Shaping a minibinder for a peptidyl-prolyl isomerase

How does a small protein hold on to a site where aromatic and aliphatic side chains lie among loops and charged groups? It has to cover the greasy surface while replacing the hydrogen bonds that polar atoms otherwise make with water. Here the site belongs to a peptidyl-prolyl cis-trans isomerase from the Patescibacteria group, and the binder has 75 residues.

Target sequence: MPTVTDLQITDEIIGTGAAAVAGDKVTVQYVGSLTDGTVFDASASHSADGFTFNLGKGEVIQGWDQGVAGMKEGGKRRLVIPASLAYGDRAVGNVIPANSTLIFEVELVKVQK

Starting binder: MIIDELEELVEIMKENGVGIPVRSAMIRLVEKYLSKKTAKEVKKIIKKKFSGDFDKSPEAAEEFKKKIKEVIKKQ

All structures and binding effects described here are computed, not measured at the bench. Each round mutates the incumbent, the best binder so far.

Round 1. The starting binder cannot be placed reliably on the target, so its contacts are unknown. What does S24R, in helix 2, do?

Prediction: The variant comes out behind and is dropped. It too lacks a dependable placement, so contacts cannot explain why.

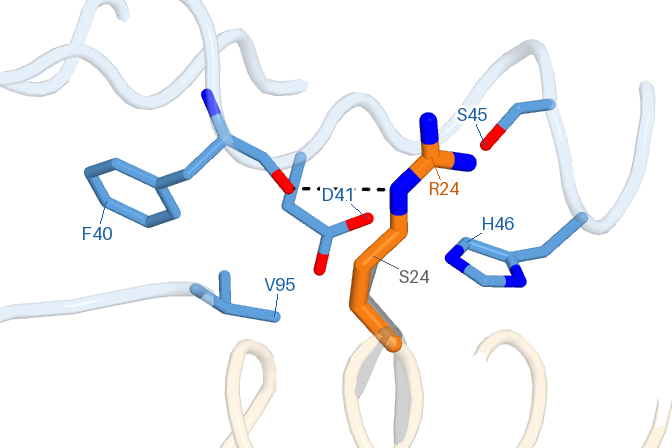
S24R near target F40, D41 and H46, with the old side chain gray, the new one orange and target residues blue. Throughout, dashed lines are the polar contacts of just the one model drawn; the description keeps to bonds found in a majority of the models.

Round 2. What follows from I20G/P21G, in the loop between helices 1 and 2?

Prediction: Predicted binding is stronger, and this becomes the incumbent. The binder now docks, with the G20 backbone hydrogen-bonded to target Y87 and G21 grazing target F40, D41, Y87, V92, V95 and I96. A smaller, more flexible loop probably fits better, though neither mutation can be credited alone.

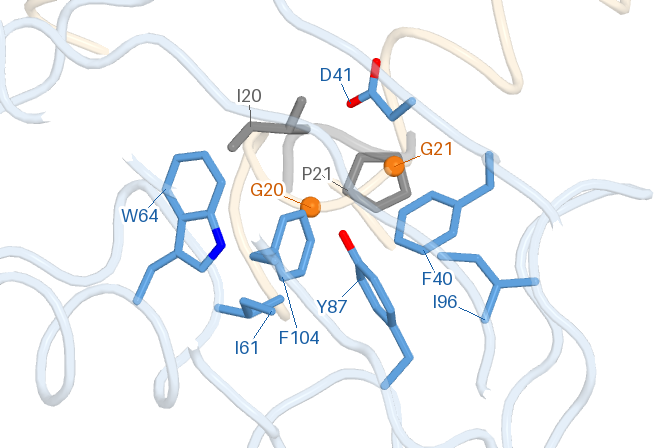
I20G/P21G among target F40, D41, W64 and Y87.

Round 3. E8, in helix 1, brushes target R90 and A91. How does E8N fare?

Prediction: It draws level, and E8 stays. N8 brushes only A91, suggesting that this charge matters little.

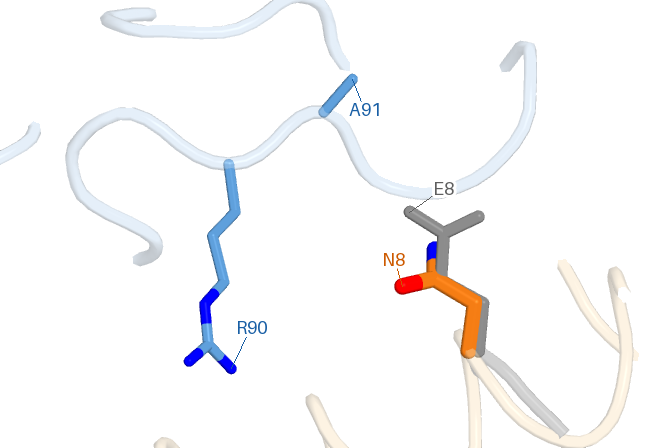
E8N beside target R90 and A91.

Round 4. S24 now rests against target D41 and hydrogen-bonds to it and to target H46. What does S24T change?

Prediction: Predicted binding is about the same, so serine remains. T24 bonds to target D41 and the F40 backbone and touches target V95. Binder R28 gains a bond to the target N94 backbone while binder R23 leaves target F51, changes that may cancel.

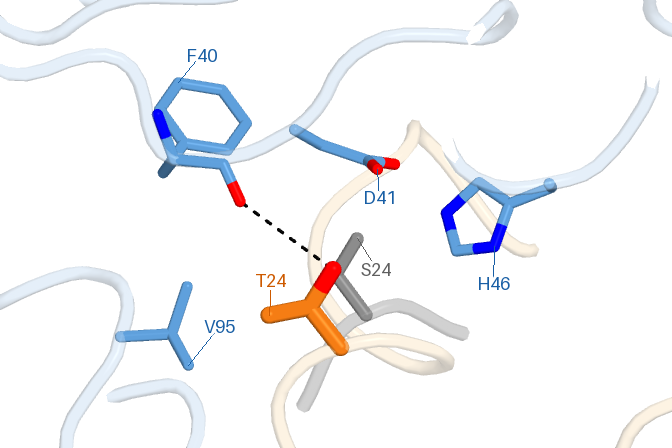
S24T with target F40, D41, H46 and V95.

Round 5. L9, in helix 1, lies against target V92, and the G20 backbone bonds to target Y87. What happens with L9Y/G20F?

Prediction: The pair falls behind and is discarded. No reliable placement remains; either ring might be too bulky for its position.

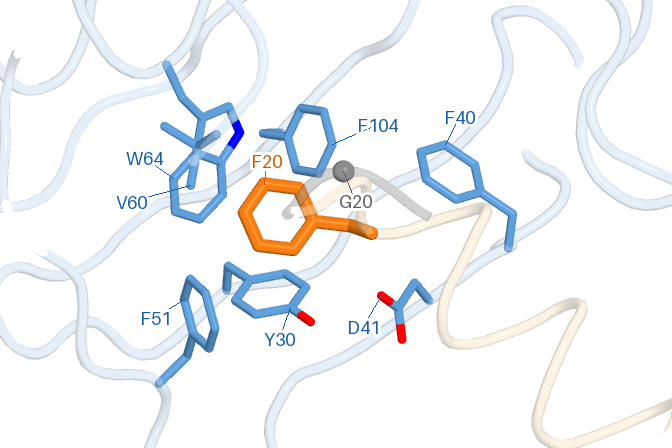
G20F amid target Y30, F40, F51 and W64.

Round 6. The backbone of loop residue G19 also bonds to target Y87. What is the effect of G19Y?

Prediction: Weaker predicted binding leaves G19 in place. The docking becomes uncertain, perhaps because the loop needs glycine's small size or backbone freedom.

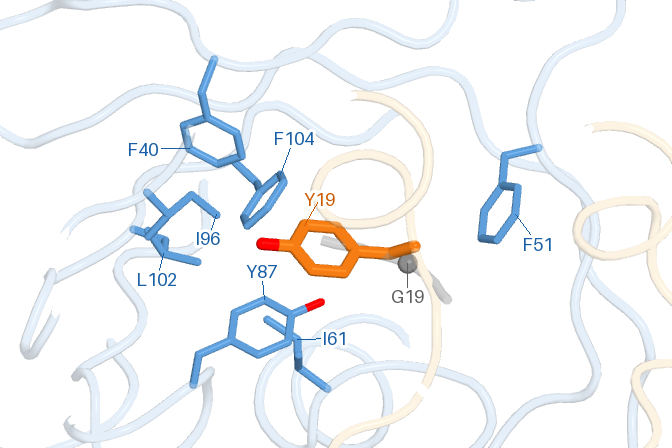
G19Y among target F51, I61, Y87 and F104.

Round 7. R23, in helix 2, hydrogen-bonds to target Y30 and leans on target H46 and F51. How does R23Q compare?

Prediction: The two roughly tie, and arginine stays. Q23 keeps only the H46 contact, so the others appear dispensable here.

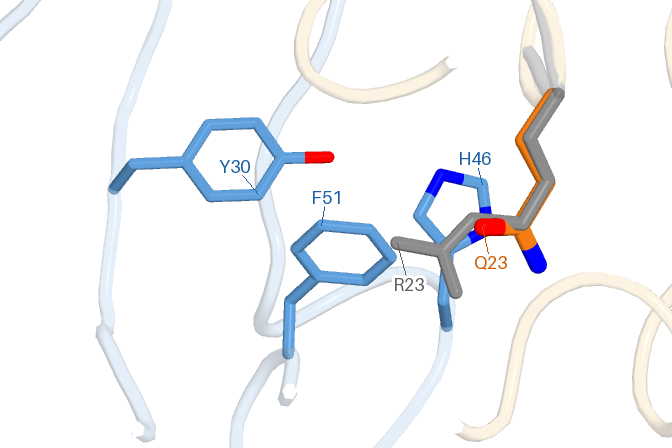
R23Q with target Y30, H46 and F51.

Round 8. Loop residue V18 touches target F51 and pairs backbone to backbone with target E59, while R23 meets target Y30, H46 and F51. What does V18A/R23Q do?

Prediction: Predicted binding hardly moves, and neither mutation is kept. A18 preserves both of valine's contacts, which may explain the tie, and Q23 again touches only H46.

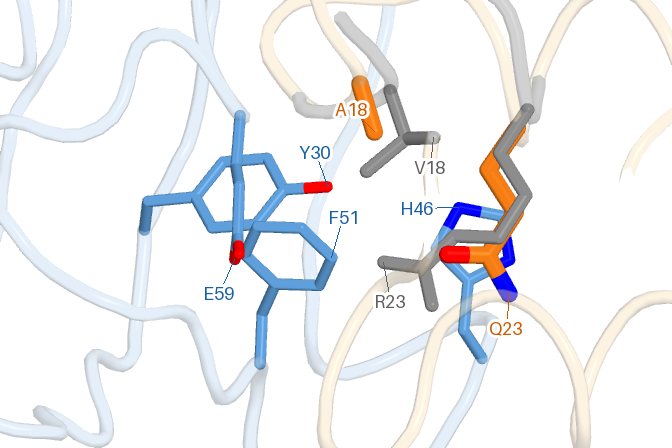
V18A/R23Q near target Y30, H46, F51 and E59.

Round 9. D53, in a later binder loop, forms a salt bridge with target K25. What comes of D53E?

Prediction: There is no appreciable change, and D53 remains. Glutamate makes the same bridge, so either length seems to serve.

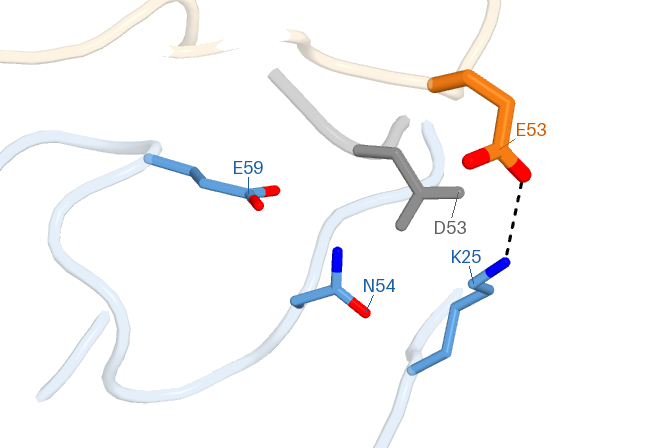
D53E beside target K25, N54 and E59.

Round 10. G21 skims a largely hydrophobic patch that includes target D41, and K32, in helix 2, just reaches target N94. How does G21D/K32R fare?

Prediction: It comes out far behind and is rejected. The binder no longer docks reliably. Burying a carboxylate near target D41 is a plausible cause, but K32R is not ruled out.

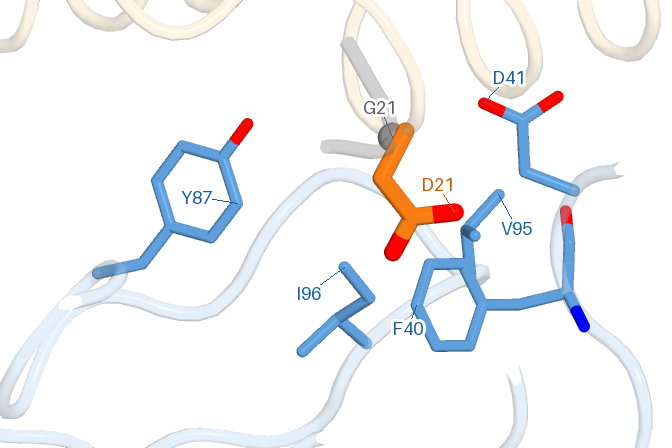
G21D laid onto the earlier design's pose, near target F40, D41 and Y87.

Round 11. V18 still contacts target F51 and the E59 backbone. What does V18A do alone?

Prediction: It comes out ahead and becomes the incumbent. A18 keeps the E59 bond but leaves F51, and binder V22 leaves target Y87. Binder G19 now pairs with the backbones of target E59 and I61, and the G21 backbone bonds to target Y87. Alanine may let the loop settle against the target's main chain, although no benefit appears when it accompanies R23Q.

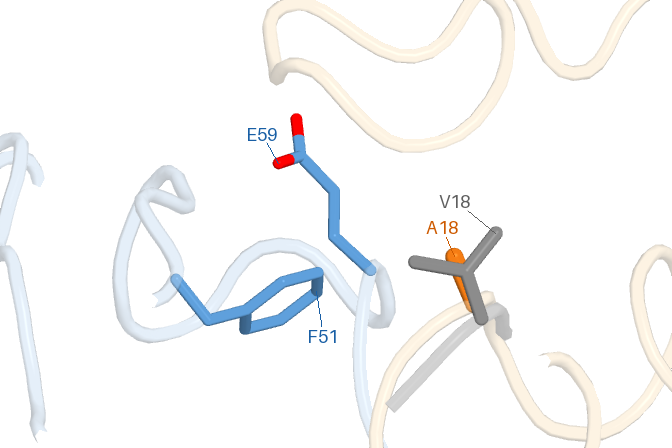
V18A next to target F51 and E59.

Round 12. E15, in helix 1, makes a salt bridge with target R90. What follows from E15D?

Prediction: Predicted binding strengthens, and D15 is carried forward. The bridge persists, and binder N16 gains a hydrogen bond to R90, while binder R28 stops packing against target F40. The shorter acid may hold R90 where both neighbours can reach it.

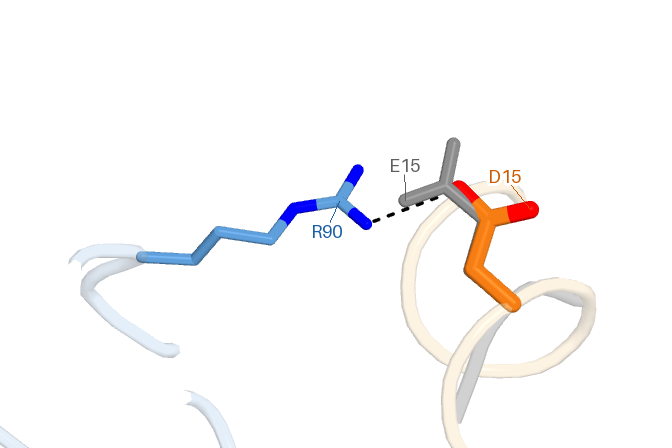
E15D with target R90.

Round 13. L9 rests on target V92. What happens with L9Q?

Prediction: Glutamine comes out behind, so leucine stays. Q9 bonds to the target G93 backbone and binder E8 bridges to target R90, but these polar gains apparently do not repay the lost hydrophobic packing.

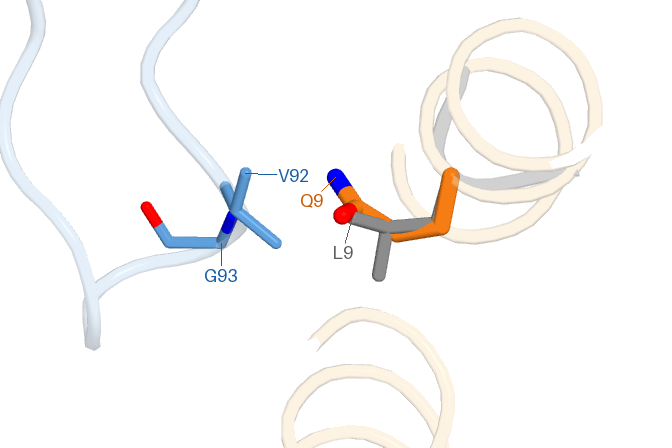
L9Q beside target V92 and G93.

Round 14. Loop residue D55 has no lasting contact with the target. What does D55E do?

Prediction: Predicted binding is stronger, making this the incumbent. E55 has no steady partner either. Binder R23 loses its bond to target Y30, and binder D53 its links to target K25 and N54. The contacts do not explain the gain.

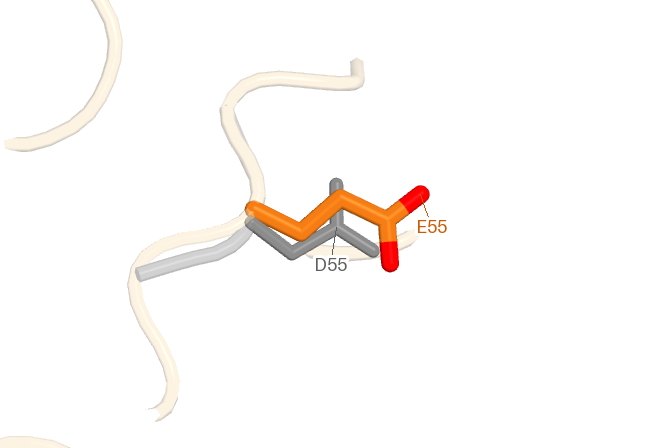
D55E, with no target residue near enough to draw.

Round 15. A18 pairs with the target E59 backbone. How does A18E compare?

Prediction: It falls behind, and alanine is retained. E18 touches target F51 and pairs with the E59 and I61 backbones, but its charge approaches target D41. Binder G19 loses that backbone pairing, and target Y87 trades its bond to G21 for bonds to G17 and G19 and contact with V22. Repulsion and the shifted loop probably outweigh the new contacts.

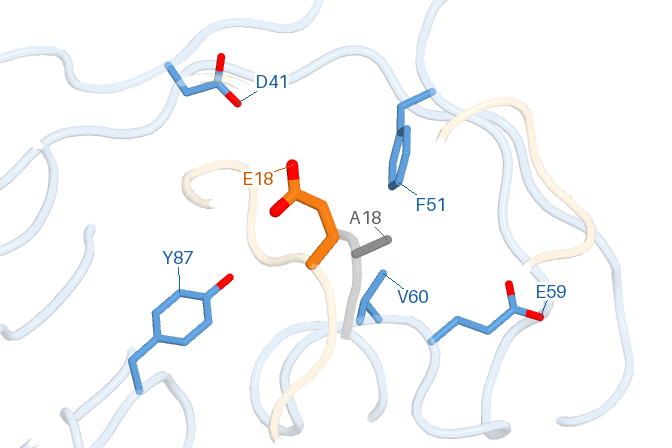
A18E among target D41, F51, E59 and Y87.

Round 16. G19 pairs with the backbones of target E59 and I61. What is the effect of G19S?

Prediction: Predicted binding weakens, so glycine stays. S19 touches target V60 and W64 and bonds to target Y87 and the I61 backbone, but the original pairing and the G21 bond to Y87 are lost. Together with G19Y, this suggests that even a small side chain disturbs the loop.

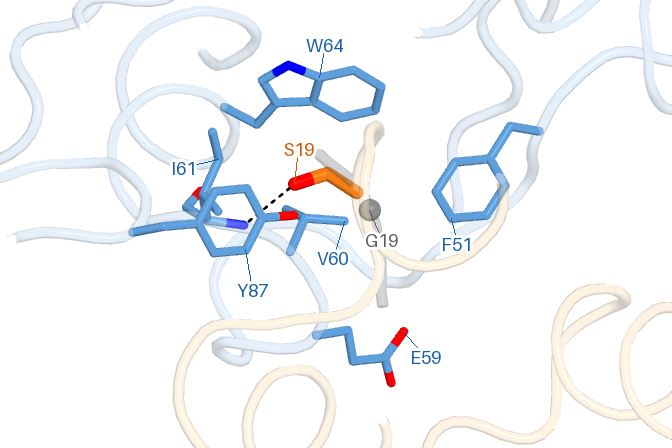
G19S with target E59, V60, I61, W64 and Y87.

Round 17. E11, in helix 1, only grazes target R90. What comes of E11N?

Prediction: The result is about even, and the incumbent stands. N11 grazes R90 too, suggesting a peripheral position.

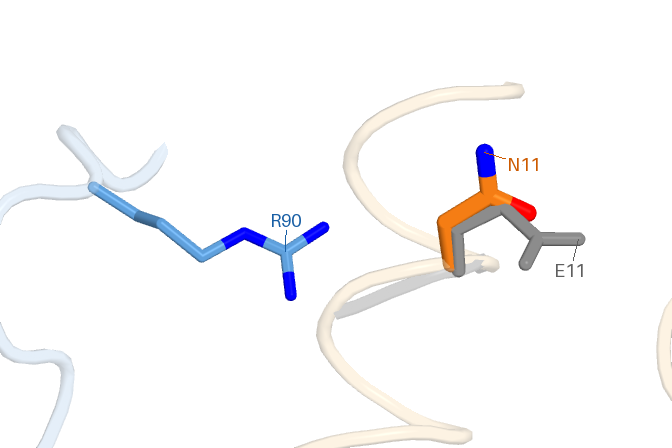
E11N near target R90.

The best design carries E15D/V18A/I20G/P21G/D55E. Its predicted binding is far stronger than the starting binder's, and its interface is modelled with confidence.

Final binder: MIIDELEELVEIMKDNGAGGGVRSAMIRLVEKYLSKKTAKEVKKIIKKKFSGDFEKSPEAAEEFKKKIKEVIKKQ

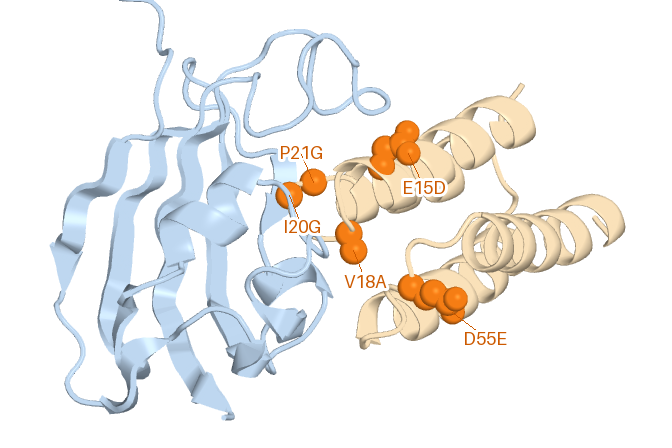
The whole final complex, with the target pale blue, the binder pale orange and mutated side chains as orange spheres.

What does this target want from a binder? The predictions favor a compact loop that binds through its backbone: A18 and G19 pair with target E59, G19 also with target I61, and G21 bonds to target Y87. Hydrophobic side chains flank it, with binder L9, I12, V22 and A25 around target V92, and binder F54 on target F51 and F53. Among polar contacts, they favor a short acid at binder position 15, holding target R90 alongside N16. Binder N16, S24, R28 and K56 also hydrogen-bond to the target's backbone, though many of these supporting positions are untested. Glutamate is preferred at binder position 55 for no evident reason.

The predictions disfavor a side chain at binder position 19, an acid at 18 and glutamine in place of leucine at 9. Bulk at 20 and an acid at 21 are suspect as well, but that evidence comes only from paired mutations.